User: The target is a DUF1542 domain-containing protein from Staphylococcus haemolyticus, possibly a single domain of it: MQPAVVKKDQAKAEIDNVAQAKKAEIDRNSNATEEEKVAAKSKVDEAATTIKQAIDKAVNNSEVDNAIDVGKTAINNIEADNSAKSKAIKHLQELVKQQMTKIEF

The starting binder is this nanobody: QVQLVESGGGLVQAGGSLRLSCAVSGRTVVIPTMGWFRQAPGKEREFVAGISRIVGDTYVADSAKGRFTISRDNAKNSVYLQMDSLKPEDTALYYCAAVEKNLDSLVLTPSSVDYWGQGTQVTVSS

The two are predicted to dock like this:
Amino acid sequence: MQPAVVKKDQAKAEIDNVAQAKKAEIDRNSNATEEEKVAAKSKVDEAATTIKQAIDKAVNNSEVDNAIDVGKTAINNIEADNSAKSKAIKHLQELVKQQMTKIEF
Amino acid sequence: QVQLVESGGGLVQAGGSLRLSCAVSGRTVVIPTMGWFRQAPGKEREFVAGISRIVGDTYVADSAKGRFTISRDNAKNSVYLQMDSLKPEDTALYYCAAVEKNLDSLVLTPSSVDYWGQGTQVTVSS
């Protein structure tokens, strides 16, 4: 079992790596405006900061692992593209999912 | 257990501002999804604003949109409601609320709330 200080440092580095990868993904999103990209990257940075603070508060390895898991999920769910086109696509996907549920008995 | 303590209420003239604070105490490494509700005499408890855990996405109810802002300080384990351009209709007891479940929606209902504060009174005179 790793010392608590080493595990927290490694967890924060992992969150930073996930955040940087996500920001690179945001920068590559051709459907997003520059303003949308800046806003989404700000959300990534805020999420990373929040999770690192949670890692600092953790008192055991299970809490550190949980903070990493919820942090990766939150960061990976951030989307740059809030355009009407992207929102319409998501709306259509929800409608198809709802219709599939009603049809499949 | 999570405990919530509101502060910052008071008497203010119409057009004025107040900032409500909600201190979150107890054993939590991540501040949960939080919200503010209000209840005027004779009315039902009404959702005002919410903020998601981790990402910090916010939603403000239509009655307060453009006037109220919800925010969070993770270092202080606190959530705030900045209330600007106050109207007499904003007079109510304001409650801080916390939801431990990871909800997809920032619009909270009273039945989804796991922890309530005791409330802080906001009175807006004309």

Where does it sit?

Reply: On a mostly helical surface. Numbering each chain sequentially, binder V54's eventual neighbourhood is defined by CDR2, where I54 and V55 cover target A47, I51, V70, A74 and I78. Binder D57 and framework R72 form salt bridges with target K43 and E46, while CDR1's V29 rests on target A54 and E63. All structures and effects here are computed, with outcomes drawn from comparing modelled interfaces rather than from measurement.

User: What does S52N do in CDR2?

Reply: Predicted binding stays about the same. Neither side chain holds a steady contact, and the pose shifts, trading some contacts for others. The starting sequence remains the working design.

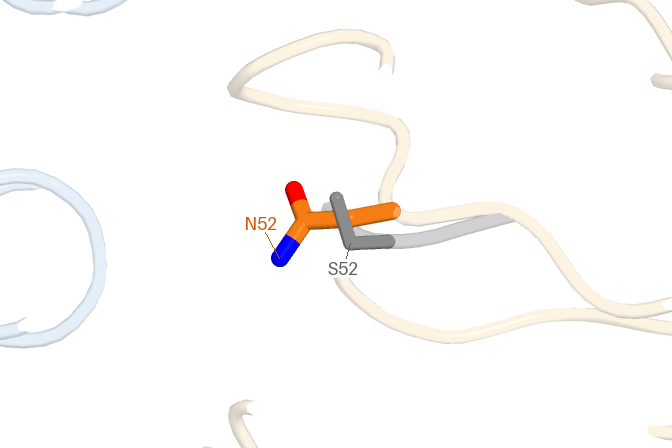
S52N, with no target residue near enough to draw; close-ups show old side chains gray, new ones orange and target residues blue. Dashes in these pictures mark polar contacts in a single prediction; only those that persist from model to model count as bonds in the text.

User: And I54V?

Reply: It is predicted to strengthen binding and enters the working design. Valine keeps the packing on target A47, I51 and A74 and the backbone hydrogen bond to T50, but leaves V70. The pose shifts, so the smaller side chain may let the loop settle better on this nonpolar patch.

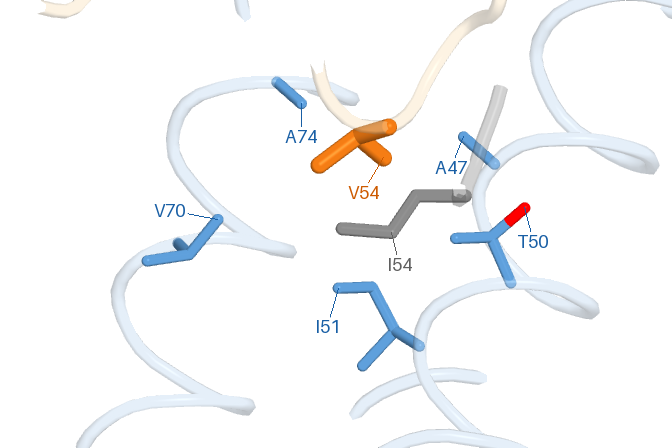
I54V with target A47, T50, I51, V70 and A74.

User: How about V29L/V55S/D57E?

Reply: Predicted binding hardly changes, so the trio is dropped. Binder L29 swaps target A54 for K57, and S55 only grazes target K43 and I78, where valine packs. Binder E57 preserves the salt bridge to K43. Gains and losses may cancel.

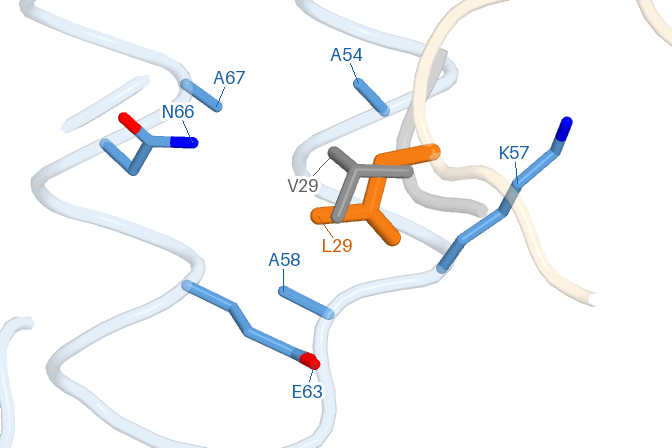
V29L with target A54, K57, A58, E63, N66 and A67.

User: What about R27F in CDR1?

Reply: No real change in binding is predicted, and it is not kept. The arginine's salt bridge to target E63 disappears and phenylalanine finds no lasting partner, so that bridge seems dispensable here.

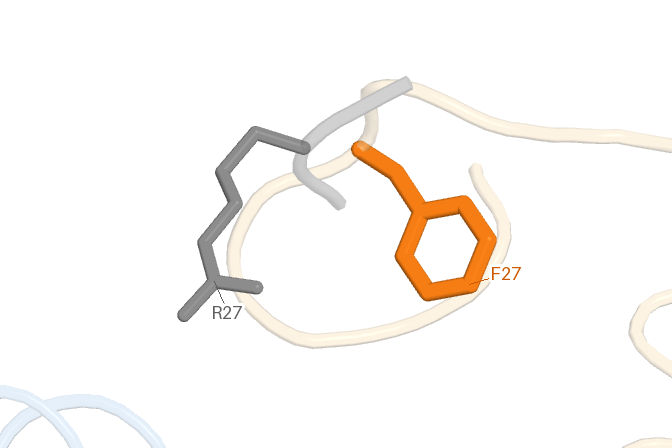
R27F, with no target residue near enough to draw.

User: What comes of V30A/R53F/V55A?

Reply: This trial is predicted to weaken binding greatly and is discarded. Beforehand, binder R53 lies against target V70, V55 against K43 and I78, and V30 skims the surface. Afterward no reliable pose emerges. Shrinking two valines may cost nonpolar coverage, but no substitution is isolated.

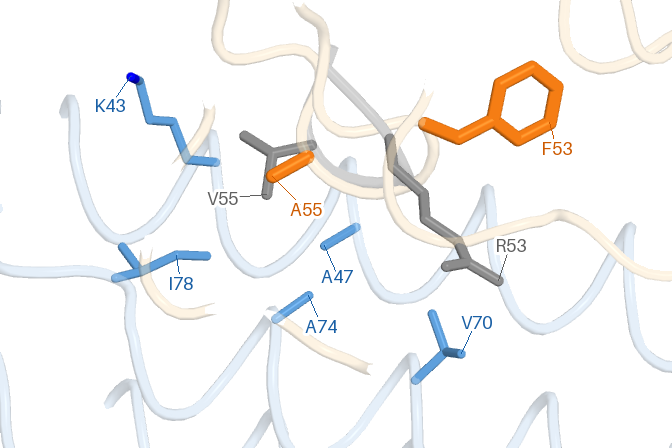
V55A and R53F with target K43, A47, V70, A74 and I78.

User: And S105E in CDR3?

Reply: Binding is predicted to hold level, so serine stays. Glutamate reaches target K97 for a new salt bridge, but binder R27 loses its bridge to target E63, perhaps offsetting the gain.

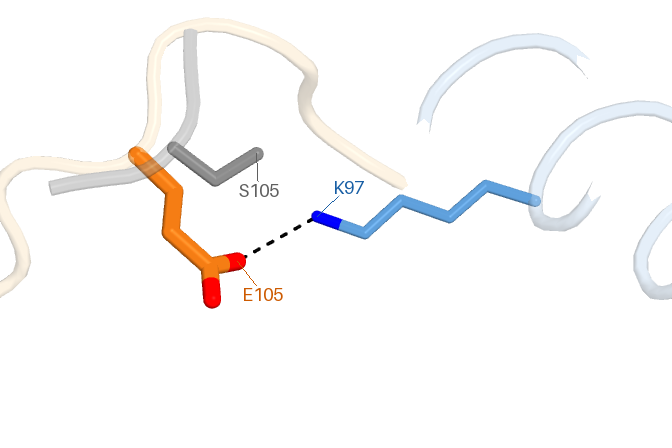
S105E with target K97.

User: How does V55M/D57M/L103V fare?

Reply: Much weaker binding is predicted, with no dependable pose, and the set is rejected. Binder L103 has no steady contact to lose, whereas V55 packs on target K43 and I78, and D57 pairs with K43. Removing that negative charge is one plausible cause.

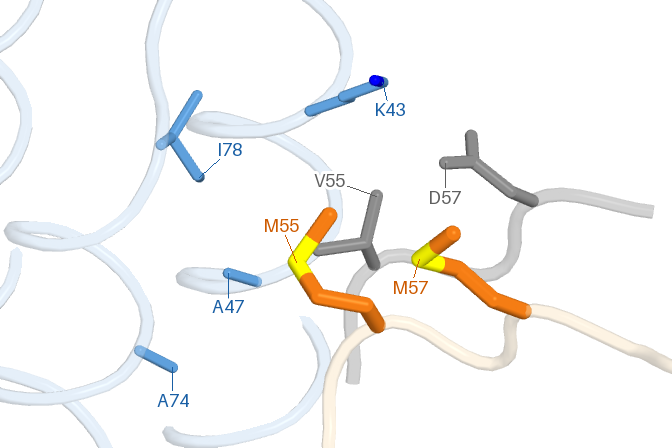
V55M and D57M with target K43, A47, A74 and I78.

User: And R27N/D57S/V107T?

Reply: Together they are predicted to weaken binding sharply, so none is kept. They replace the binder's salt-bridge partners for target E63 and K43, and a valine resting on target E94. The resulting pose is too uncertain to show new contacts.

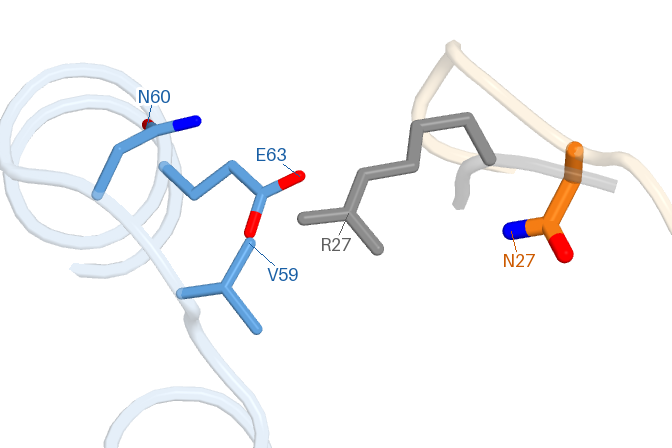
R27N with target V59, N60 and E63.

User: What does V107T do alone?

Reply: It leaves predicted binding essentially unchanged and is set aside, despite losing the contact with target E94. Since R27F is also tolerated, suspicion for the previous trial falls on D57S, though R27N or the combination could be responsible.

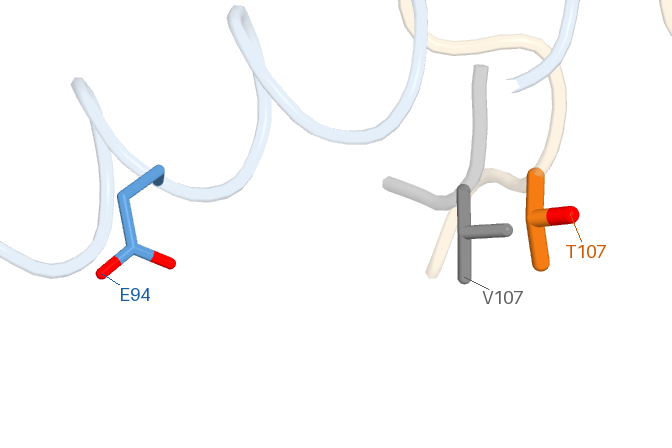
V107T with target E94.

User: What about D104R in CDR3?

Reply: This substitution is predicted to strengthen binding and joins the working design. Aspartate makes no steady contact, while the longer arginine lies against target N77 and hydrogen-bonds to it. As the pose shifts, binder N102 gains a hydrogen bond to the backbone of target V70, and the framework loses those to target T50 and K57. Better anchoring of CDR3 may outweigh the losses.

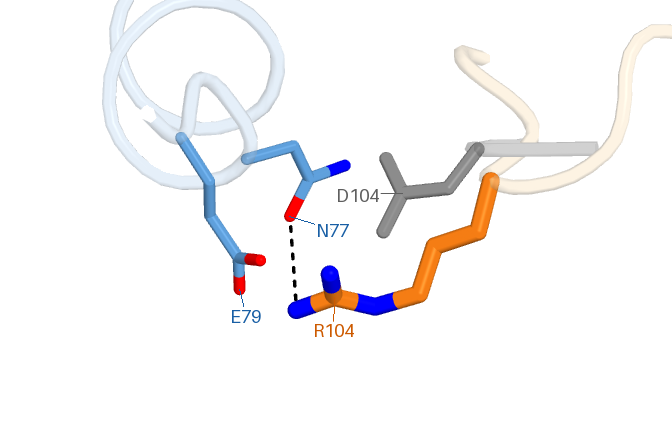
D104R with target N77 and E79.

User: And T33V/V54I/R104Y?

Reply: Predicted binding falls steeply, no trustworthy pose remains, and the working design stands. Binder T33 has no steady contact, but the other substitutions replace both earlier gains: V54 on target A47, I51 and A74, and R104 on N77. Their shares cannot be separated.

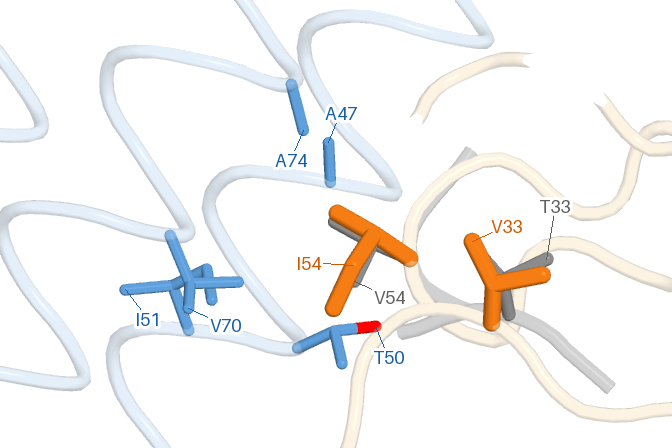
V54I and T33V with target A47, T50, I51, V70 and A74.

User: What happens with R53D/D57Y/R104S?

Reply: The trio is predicted to weaken binding severely and is dropped. Binder R53 only brushes target T50, but D57 and R104 engage target K43 and N77. Tyrosine lacks the charge and serine the reach, which may explain why no convincing pose appears.

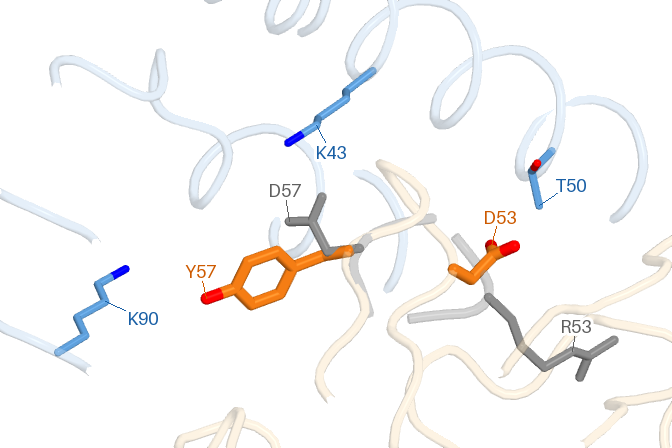
D57Y and R53D with target K43, T50 and K90.

User: How about T28R/V29I/T109F?

Reply: Stronger binding is predicted, and all three are carried forward. Binder R28 turns threonine's hydrogen bond with target E63 into a salt bridge and also lies on V59. Binder I29 spreads from target E63 onto A54, A58 and A67. In CDR3, F109 reaches target L95, where threonine makes no steady contact, while S105 and V107 pick up target H91. This trial alone cannot divide the credit.

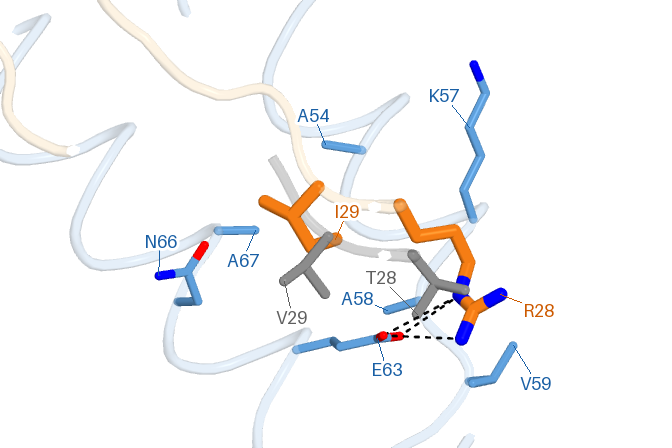
V29I and T28R with target A54, K57, A58, V59, E63, N66 and A67.

User: What if R28T restores the threonine?

Reply: That is predicted to weaken binding, so arginine stays. Threonine scarcely reaches target E63, the salt bridge and V59 contact vanish, and binder I29 slips off target A58 and A67. Arginine evidently contributes in its own right.

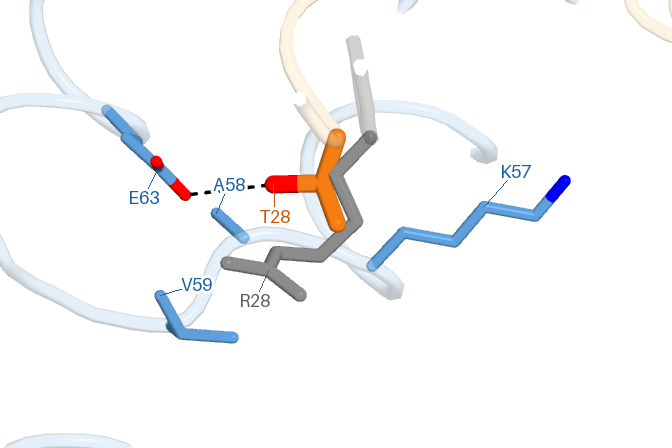
R28T with target K57, A58, V59 and E63.

User: And I29V?

Reply: It makes little difference to predicted binding, and isoleucine is retained. Valine gives up target A54 and A58 but keeps E63 and A67 and adds N66. Either branched side chain seems adequate.

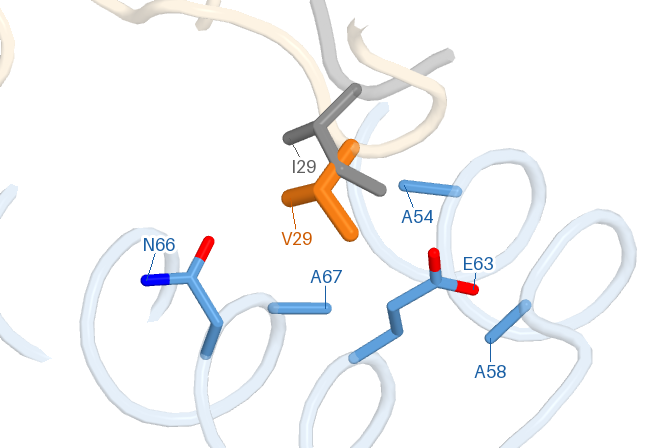
I29V with target A54, A58, E63, N66 and A67.

User: What does N102G do in CDR3?

Reply: It is predicted to weaken binding greatly and is rejected. Asparagine hydrogen-bonds to the backbone of target V70 and packs on T73 and A74, whereas glycine only skims T73. CDR1 also rearranges, with binder V30 gaining contacts as I29 loses them. Glycine probably removes an anchor and may loosen the loop.

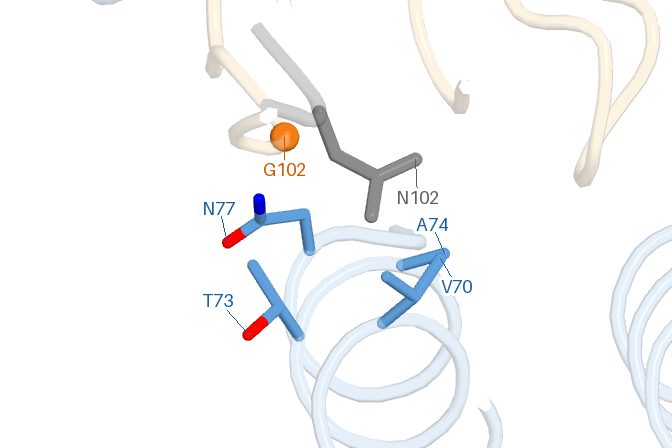
N102G with target V70, T73, A74 and N77.

User: How does R28L fare?

Reply: A large drop in binding is predicted, so it is discarded. Leucine holds neither target V59 nor E63. With threonine also falling short, the position appears to need reach and positive charge, which nonpolar bulk does not replace.

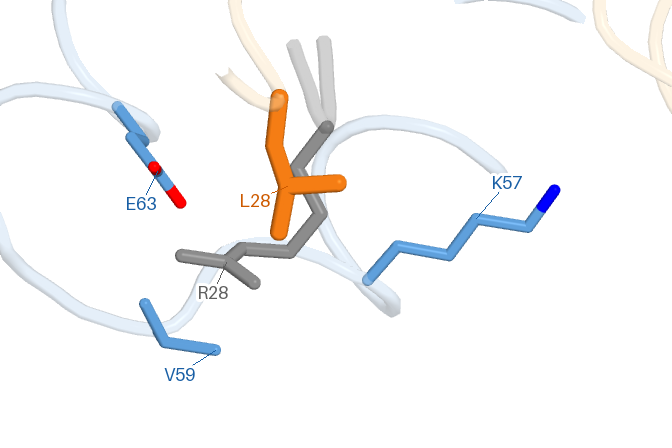
R28L with target K57, V59 and E63.

User: And L103T?

Reply: It is predicted to weaken binding, so leucine remains. In the working design, leucine rests on target E94, probably against the side chain's nonpolar stem. The shorter threonine only grazes target E94 and N77, and binder S112 loses its hydrogen bond to target Q98.

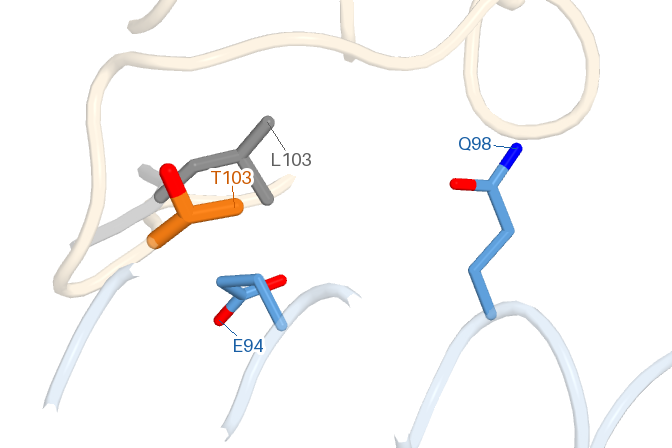
L103T with target E94 and Q98.

User: Which design comes out best?

Reply: The one carrying T28R/V29I/I54V/D104R/T109F: QVQLVESGGGLVQAGGSLRLSCAVSGRRIVIPTMGWFRQAPGKEREFVAGISRVVGDTYVADSAKGRFTISRDNAKNSVYLQMDSLKPEDTALYYCAAVEKNLRSLVLFPSSVDYWGQGTQVTVSS

It is predicted to bind far more strongly than the start, though its modelled interface is only moderately certain.

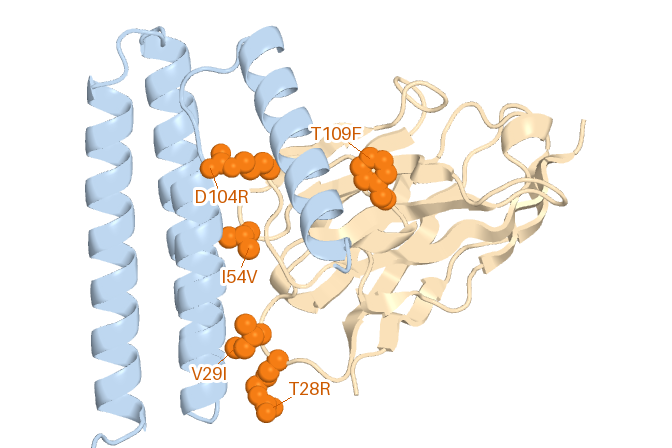
The final complex, target pale blue and binder pale orange, with side chains that differ from the start as orange spheres.

User: So what does this target want from a binder?

Reply: The predictions favor contact from all three loops. In CDR1, they favor arginine at 28 for target V59 and E63, beside isoleucine or valine at 29. In CDR2, they favor valine at 54 on target A47, I51 and A74, and probably an acid at 57 for target K43, though that evidence comes only from combined substitutions.

In CDR3, they favor asparagine at 102 for the backbone of target V70, leucine at 103 against E94, and arginine at 104 for N77. Binder F109 on target L95 may help, but is never tested alone.

They disfavor threonine or leucine at binder position 28, glycine at 102 and threonine at 103, and every combination that removes the acid at 57 fares poorly. An extra salt bridge, as with S105E, brings no predicted gain when another is lost.